Our target is LuxR, an HTH-type transcriptional regulator from Pseudomonadota, with this sequence: MKVSKQEKALTRKRILRAAVDVISEKGFKSASMREIARRAEVGDATIYNYFPTKESLLYGYCEEKQREVAEALKMIDDFNEYTLREQLQQLTETELALWLPDREFLAEVFTLTFSAPVAGAVNLAETRRLFNHMVEEMIDAAIEVGEIPDQPYRELLAPLYWDYFTGVLAFWLKDDSQGYANTTQLVDRSVEMIAMVLQTALIGKALDLFSFMFRSQISRHLEKLGDYTAPWKQAKRRFMDGGDG

And here is our starting design, a minibinder of 63 residues: MIFFLIIKLLSSDDEDERRKLRRQILEVLVIEGQPLLAAIFLEFFGDDDGDDYDFFFELLENN

Predicted starting complex, target first:
Amino acid sequence: MKVSKQEKALTRKRILRAAVDVISEKGFKSASMREIARRAEVGDATIYNYFPTKESLLYGYCEEKQREVAEALKMIDDFNEYTLREQLQQLTETELALWLPDREFLAEVFTLTFSAPVAGAVNLAETRRLFNHMVEEMIDAAIEVGEIPDQPYRELLAPLYWDYFTGVLAFWLKDDSQGYANTTQLVDRSVEMIAMVLQTALIGKALDLFSFMFRSQISRHLEKLGDYTAPWKQAKRRFMDGGDG
Amino acid sequence: MIFFLIIKLLSSDDEDERRKLRRQILEVLVIEGQPLLAAIFLEFFGDDDGDDYDFFFELLENN
């Protein structure tokens, strides 16, 4: 029997919801693919057609959450009239609001990721890409209309915000204040600071300085090796630094 | 995640653990598309022998 594209998408979401429920109840380690399949009302073999591993279920839900956040932001009237500060604040608050019902599941994501950080970073690649795309669009628009100055390393800004945001999530997961008030204060103050810094060329100048320092160290190290003859690496590195020449 | 790996590195008394953490941090930063931040990390936390620089260089070559 043929399954439509829309029907496959609905089945995928049903499997992910079942996975969230089981993992939230039992923890990641104790959850089984068989129990998730049963809860989703799919066959044992069928779940593997969608998700080859229990890890892919965990991180697949993180991806779906980012798509949900993106859709929520699109539904905001006049969002493109927000300042960059307001857009970043809204993104961060929407993330927290949409993760709230799945807070225990998110705690399991963090536990697994910290137990195997390199694998976690690989598994988060699509989630990070979706997040970074939203941030990149906000920054690019702010530069285009002149709200903030051009940023020579602007392709690195979204990854920095990703690291900041995952730090906010970790803080939030340990926040025992009433209504998570401490997290709200953290976000309010830190996003304001980030936006103030983005009004300047400070980030670009700091990255220029550290790139210069690293070039000095790598050149000294390569001289110790004696045989370094790969000029393409120097050209690539200079291009990545945005060098002032 | 990078923040918590760095905190774990700063809290560690075991040199073998610190070396493993530095390598994990470098790998994560490269995977996240942040080789400049990885270079900055090396400036502050890299070992004096240059072994971490060798690892970073090999990591960039393979990616």

Let's walk around the site, which is almost entirely helical. The binder's first two helices lie against a patch that includes target Phe114, Pro117, Val118 and Ala121, with the target's charged Arg128 and Asp163 nearby. A binder loop then passes target Pro159, and the third and fourth helices meet a stretch that includes target Phe210, Phe214 and Gln217.

Every structure and every binding outcome here is a computed prediction, and none has been measured. Each trial edits the running best and is compared with it, beginning with the starting design.

## Trial 1: Position 61

We begin with Glu61Arg, which is predicted to be tolerated. This position in the binder's fourth helix makes no lasting contact with the target as either glutamate or arginine, which probably explains why reversing its charge matters so little. Elsewhere, binder Asp54 loses its hydrogen bond to target His221 at no evident cost. We stay with the starting design.

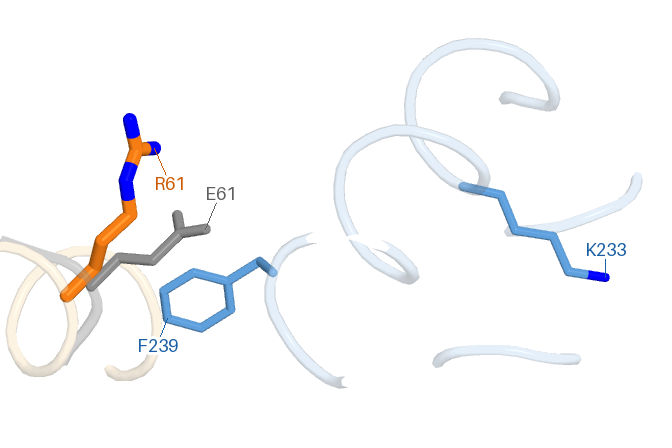
Glu61Arg near target Lys233 and Phe239, with the old side chain in gray, the new one in orange and target residues in blue. The close-ups each come from a single predicted structure, whose polar contacts are dashed; a bond that most other predictions lack is treated as absent in the text.

## Trial 2: Positions 44 and 54

Next come Phe44Leu and Asp54Glu, and predicted affinity is about the same. In the binder's third helix, leucine rests against target Phe210 as phenylalanine did, so that contact does not seem to require a ring. In the fourth helix, the longer Glu54 gives up the hydrogen bond to target His221 and lies against target Trp232. Binder Tyr53 also reaches that tryptophan, and binder Phe57 meets target Pro231. The contacts shift without a net gain, and neither edit is kept.

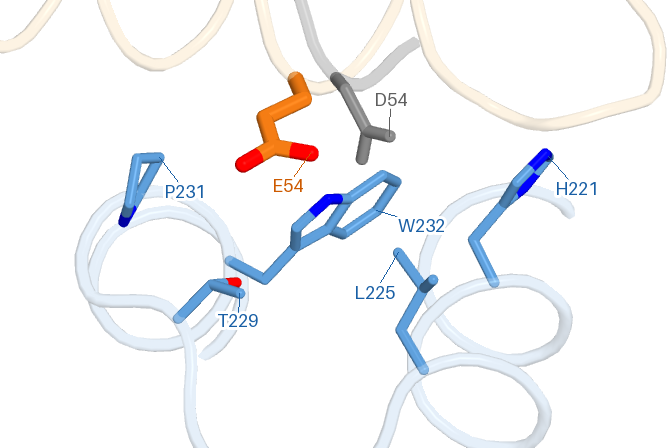
Asp54Glu with target residues including His221, Pro231 and Trp232.

## Trial 3: Position 34

Now take Gln34Leu: predicted affinity is much higher. In the loop between the binder's second and third helices, glutamine touched target Pro159 and made a hydrogen bond to target Asp163. Leucine cannot make that bond, but it nestles among target Leu156, Pro159 and Leu160.

Notice that these neighbors are all nonpolar. The likely explanation is that covering them with a hydrophobic side chain is worth more than the hydrogen bond, for which water can compete. The gain comes even though binder Ile31 loses touch with target Val122. This design becomes the running best.

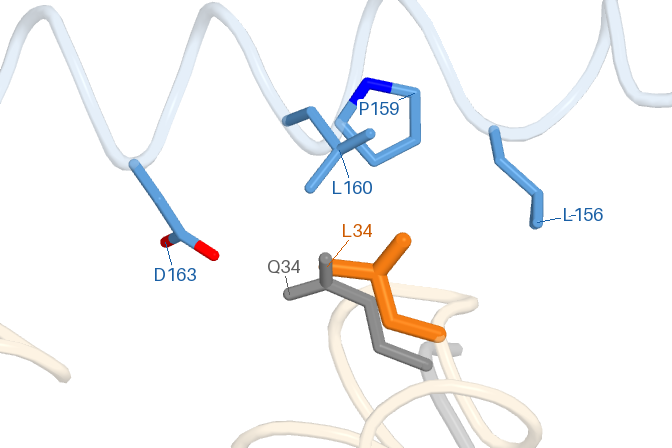
Gln34Leu with target Leu156, Pro159, Leu160 and Asp163.

## Trial 4: Positions 34 and 40

Leu34Tyr together with Ile40Val is predicted to be very damaging. Tyrosine in the binder's loop keeps target Pro159 but loses Leu156 and Leu160, perhaps because its long, flat side chain with a polar tip fits them poorly. In the third helix, valine is a carbon smaller than isoleucine and no longer holds contact with target Phe210.

Binder Tyr53 also parts from target His221, and a new salt bridge between binder Glu32 and target Arg128 does not rescue the design. Both edits remove nonpolar contact, so we cannot divide the blame, and both are dropped.

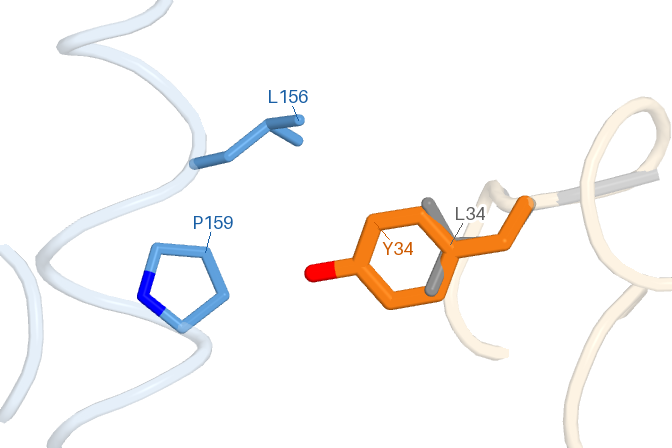
Leu34Tyr with target Leu156 and Pro159, the old binder overlaid on the new pose.

## Trial 5: Positions 24 and 32

With Gln24Phe and Glu32Asn, the predicted effect is strongly negative. Both sit in the binder's second helix. Gln24 lay against target Pro117 and Val118, while Glu32 lay against target Arg128, close to the like charge of target Asp163. You might expect removing that repulsion to help. But the edited binder cannot be placed on the target with confidence, so we have no reliable new contacts to explain the result or to single out either edit. The running best stands.

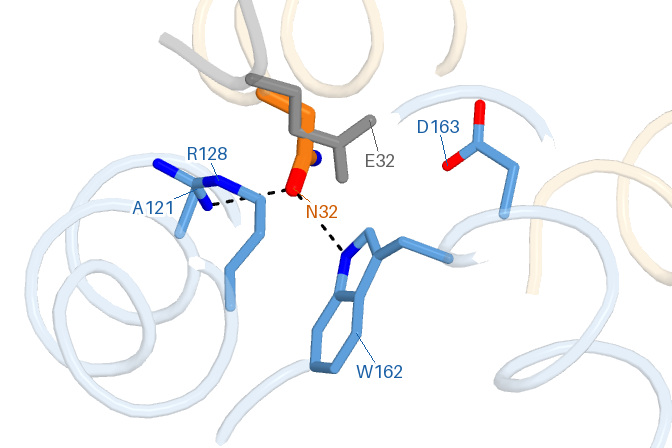
Glu32Asn with target Ala121, Arg128, Trp162 and Asp163.

## Trial 6: Position 2

Ile2Val is expected neither to help nor to hurt. At the start of the binder's first helix, isoleucine leaned on target Asp163, and the smaller valine only grazes it. A hydrocarbon side chain has little to offer a charged aspartate, so that contact was probably worth little. We keep isoleucine.

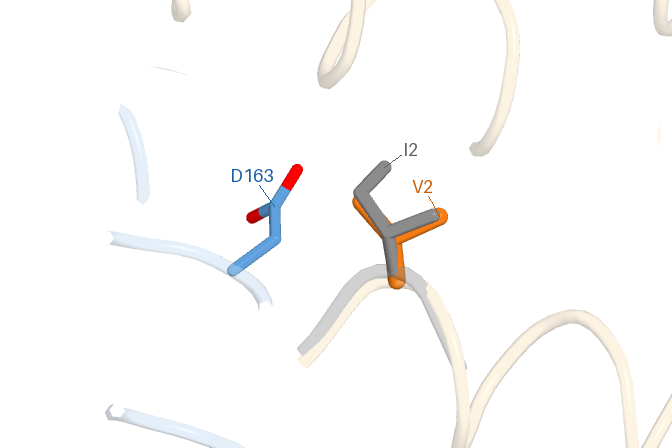
Ile2Val beside target Asp163.

## Trial 7: Positions 4 and 29

The pair Phe4Leu and Leu29Ala is predicted to be advantageous. In the binder's first helix, Phe4 touched target Phe114 in the running best, and leucine touches both Phe114 and Ala170, as phenylalanine did in the starting design. In the second helix, Leu29 only brushed target Asp163, and alanine has no persistent contact.

Now look at the backbone. Binder Met1, Ile2 and Phe3 gain backbone hydrogen bonds to target Asp163, while binder Leu37 loses contact with target Leu160. The start of a helix exposes NH groups that suit a carboxylate, and the smaller side chains may let this end settle against the aspartate. We cannot tell which edit is responsible. Both join Leu34 in the new running best.

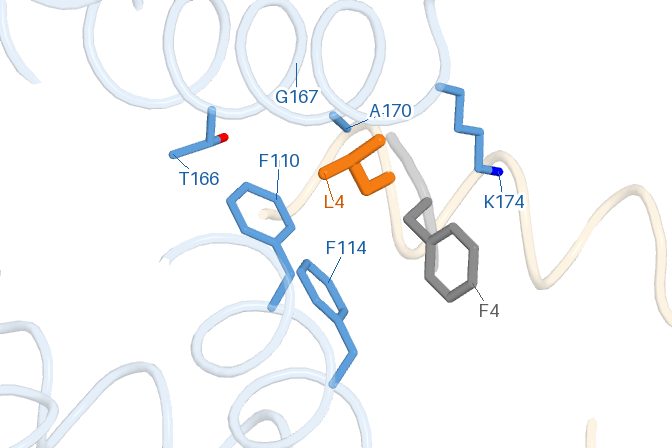
Phe4Leu with target residues including Phe110, Phe114 and Ala170.

## Trial 8: Position 39

Ala39Gly leaves predicted affinity essentially unchanged. Alanine's methyl group, on the binder's third helix, sat against target Phe214, and glycine hardly reaches that ring. Glycine also tends to loosen helices, yet no penalty shows here. This small contact appears dispensable, but with nothing gained, alanine stays.

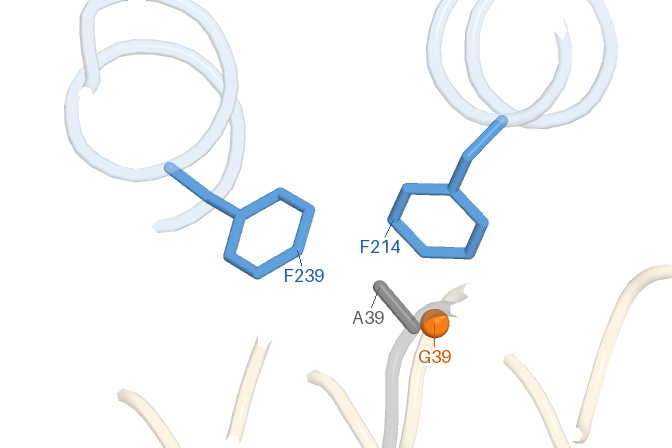
Ala39Gly with target Phe214 and Phe239.

## Trial 9: Position 25

For Ile25Val, the predicted effect is neutral. Neither side chain at this position in the binder's second helix engages the target consistently, and both are branched and nonpolar, so a quiet result makes sense. The neighboring binder Gln24 loses contact with target Val118 without apparent harm. The edit is not carried forward.

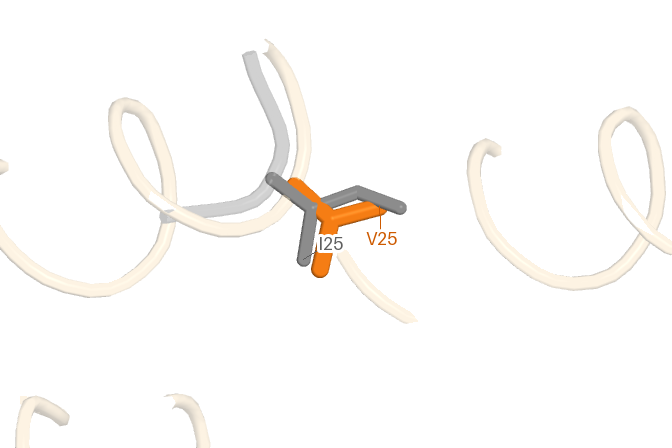
Ile25Val, with no target residue near enough to be drawn.

## Trial 10: Positions 39 and 43

Here Ala39Gly returns alongside Glu43Met, and the combination is predicted to be tolerated. Glycine again just skims target Phe214. One turn along the binder's third helix, Glu43 touched target Phe214 and Gln217 and made a hydrogen bond to the Phe214 backbone. Methionine loses the bond, keeps both neighbors and adds target Phe210 and Met213.

Since the glycine was neutral by itself, this looks like an even trade of polar bonding for nonpolar contact. The running best is unchanged.

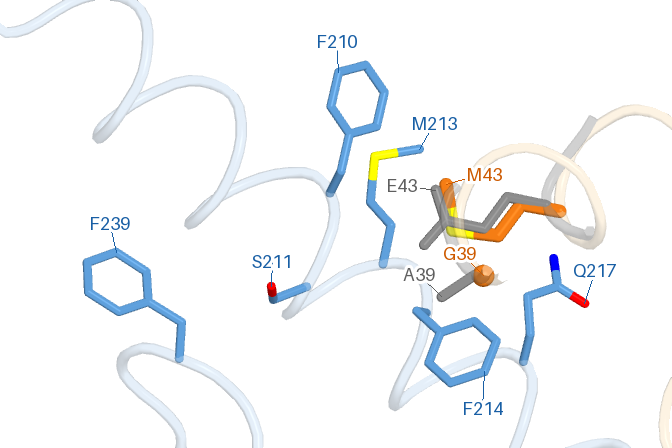
Glu43Met and Ala39Gly with target residues including Phe210, Met213, Phe214 and Gln217.

## Trial 11: Positions 39 and 48

What about Ala39Tyr with Asp48Gln? Predicted affinity stays about level. Where alanine met target Phe214, the much larger tyrosine reaches target Phe210 and Ile218, and binder Glu43 slips away from target Gln217. Position 48, in a binder loop, has no stable partner on the target before or after. There seems to be room for a ring at binder position 39, but no reward for it, and we keep neither edit.

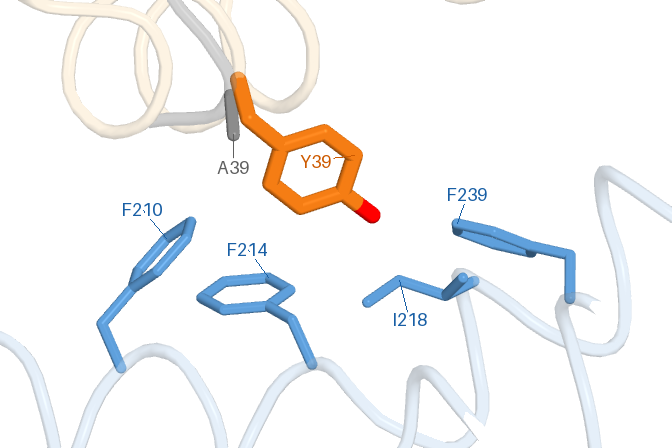
Ala39Tyr with target Phe210, Phe214, Ile218 and Phe239.

## Trial 12: Positions 4 and 60

Leu4Tyr and Leu60Phe together are expected to hurt. In the binder's first helix, tyrosine retains leucine's contacts with target Phe114 and Ala170. In the fourth helix, Leu60 rested on target Phe239, whereas phenylalanine finds no steady hold on the target. That lost contact could explain the decline, and so could a bulkier, more polar residue at binder position 4. The trial doesn't separate the two, and both leucines remain.

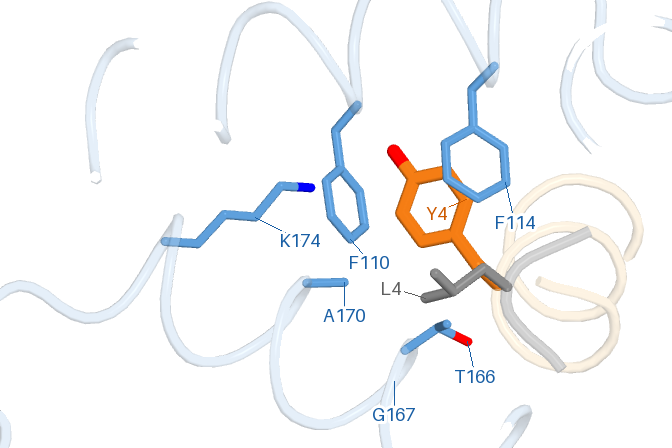
Leu4Tyr with target residues including Phe110, Phe114 and Ala170.

## Trial 13: Positions 27 and 32

With Glu27Asn and Glu32Leu, predicted affinity is much lower. Both edits remove a negative charge from the binder's second helix. Asn27 touches target Val118 as glutamate did. Leu32 lies against target Arg128 and Trp162, but cannot make the hydrogen bond that Glu32 forms with that tryptophan in the running best. Elsewhere, binder Gln24 loses target Val118 and binder Phe57 gains target His221.

Plausibly, the hydrogen bond and an acid near target Arg128 outweigh any repulsion from target Asp163. That remains an inference, because binder position 27 changes too. We discard both edits.

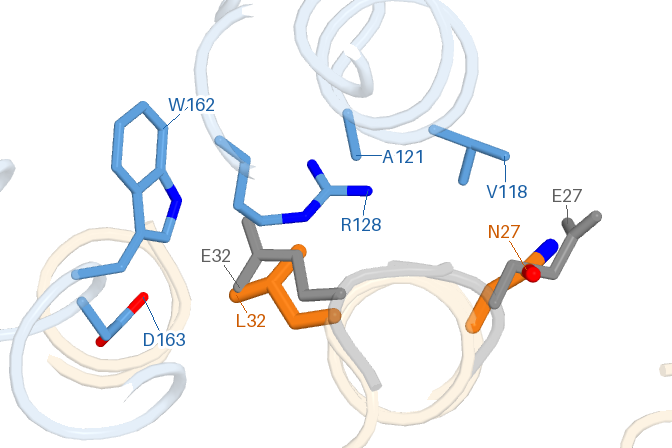
Glu32Leu and Glu27Asn with target Val118, Ala121, Arg128, Trp162 and Asp163.

## Trial 14: Position 61

Glu61Asp has no appreciable predicted effect. Near the end of the binder's fourth helix, glutamate made only glancing contact with target Trp232 and Ala235. The shorter aspartate sits against Trp232, and binder Asp48 gains a backbone hydrogen bond to target Lys224. The contacts don't explain why these additions bring no benefit. Glutamate stays.

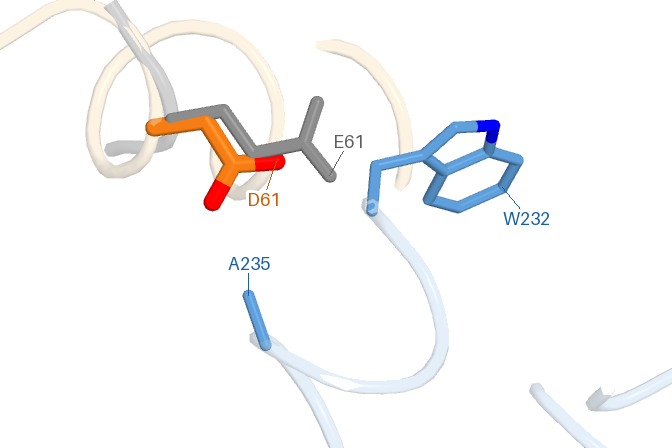
Glu61Asp with target Trp232 and Ala235.

## Trial 15: Positions 3 and 34

Now we combine Phe3Ile with Leu34Gln, and the predicted effect is negative. In the binder's first helix, Ile3 preserves the backbone hydrogen bond to target Asp163 and also leans on that residue, as binder Ile2 stops doing so. In the loop, glutamine keeps target Pro159 but lets go of Leu156 and Leu160, while binder Ile31 regains target Val122.

This largely reverses the contact changes of trial 3, so glutamine is the likelier cause, although we cannot rule out a contribution from Ile3. Neither edit is kept.

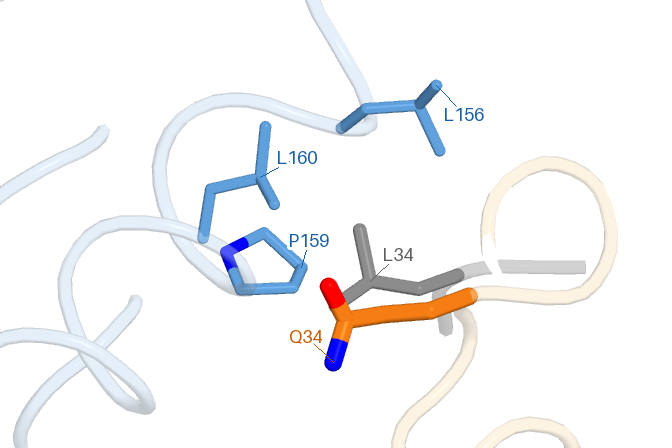
Leu34Gln with target Leu156, Pro159 and Leu160.

## Trial 16: Position 5

Leu5Ala is expected to hurt a great deal. From the binder's first helix, leucine reached target Phe114 and Pro117, and alanine is too short to stay in contact with either. The effects spread: binder Gln24 loses target Val118, and binder Glu32 loses its hydrogen bond to target Trp162. A new backbone hydrogen bond from binder Leu60 to target Arg238 does not compensate.

Because this is a single edit, we can assign the loss to it. Leucine probably both covers the nonpolar patch and steadies the binder's first two helices there, and we retain it.

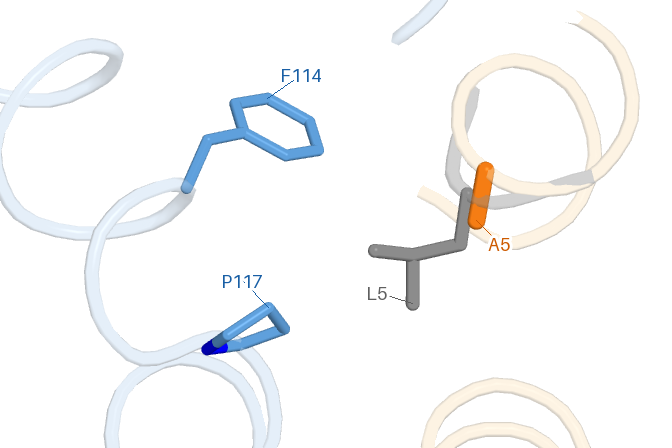
Leu5Ala with target Phe114 and Pro117.

## Trial 17: Positions 8 and 39

Lys8Arg with Ala39Phe is predicted to be tolerated. In the binder's first helix, lysine scarcely reached target Phe114, while arginine lies against it and forms a hydrogen bond to its backbone. Binder Phe39, like the tyrosine we saw there, exchanges target Phe214 for Phe210 and Ile218. The interface looks richer, so contacts alone don't account for the flat outcome. We stay with the running best.

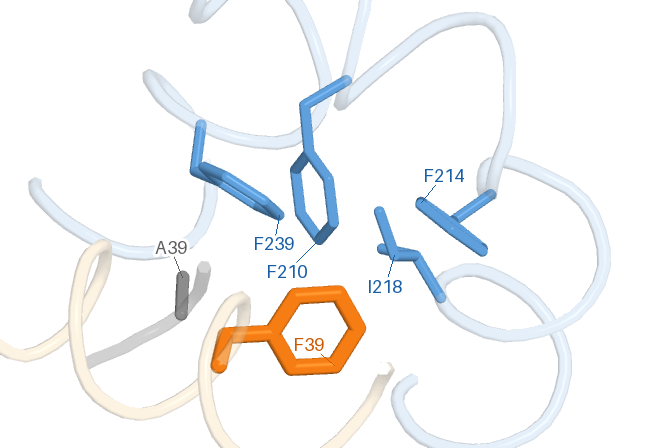
Ala39Phe with target Phe210, Phe214, Ile218 and Phe239.

## Trial 18: Position 7

After Ile7Ala, predicted affinity is much as before. Neither residue at this position in the binder's first helix keeps contact with the target. Compare Leu5Ala, just two residues away: the cost of trimming a hydrophobic side chain seems to depend on whether it faces the target. The edit is not adopted.

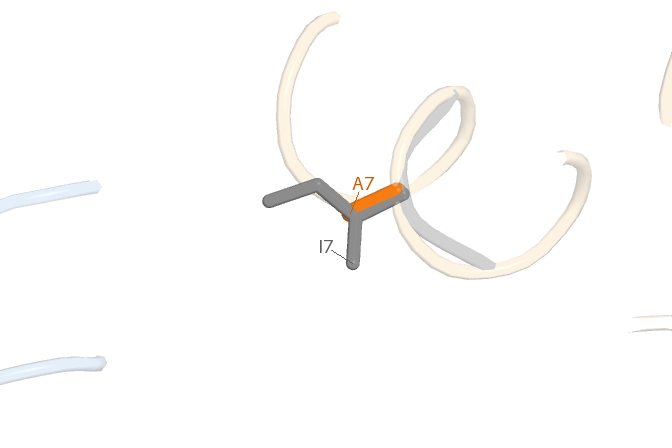
Ile7Ala, with no target residue close enough to appear.

## What the target wants

The overall best is the design from trial 7, which carries Phe4Leu, Leu29Ala and Gln34Leu. Its predicted affinity is much higher than that of the starting design, and its interface is modelled with confidence.

Here is its sequence: MIFLLIIKLLSSDDEDERRKLRRQILEVAVIEGLPLLAAIFLEFFGDDDGDDYDFFFELLENN

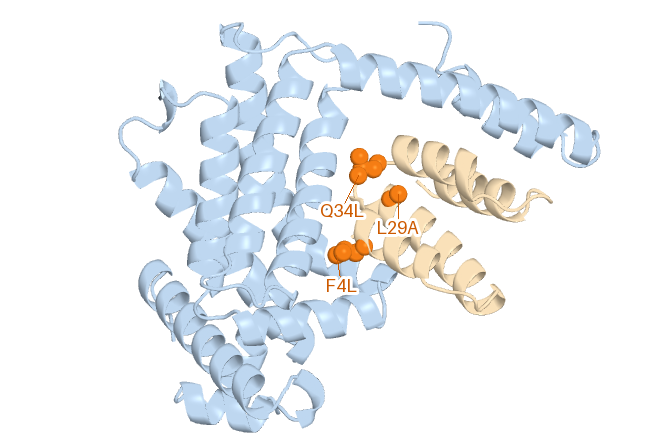
The whole final complex, with the target in pale blue, the binder in pale orange and the side chains that differ from the start as orange spheres.

So what should you take away? The predictions most clearly favor leucine at two binder positions: 34, against target Leu156, Pro159 and Leu160, and 5, against target Phe114 and Pro117. Each is supported by a single edit with a large effect. They also favor binder Leu4 and Ala29 as a pair, with the backbone at the start of the first helix bonded to target Asp163.

More tentatively, since the evidence comes from paired edits, they favor keeping binder Glu32 beside target Arg128 and Trp162, binder Gln24 and Glu27 beside target Val118, binder Ile40 on target Phe210, and binder Leu60 on target Phe239. Binder position 39 accepts side chains from glycine to tyrosine, and the edits tried at positions 2, 7, 25 and 61 make little difference.

The predictions argue against shrinking binder Leu5 or putting glutamine at position 34. They also disfavor the pairs that replace Glu32 and a polar residue of the same helix, put aromatic rings at 4 and 60, or combine Tyr34 with Val40. Extra contact alone is often neutral. What they reward is an aliphatic side chain that fits each of the two key nonpolar patches, with the nearby hydrogen bonds to target Trp162 and Asp163 kept in place.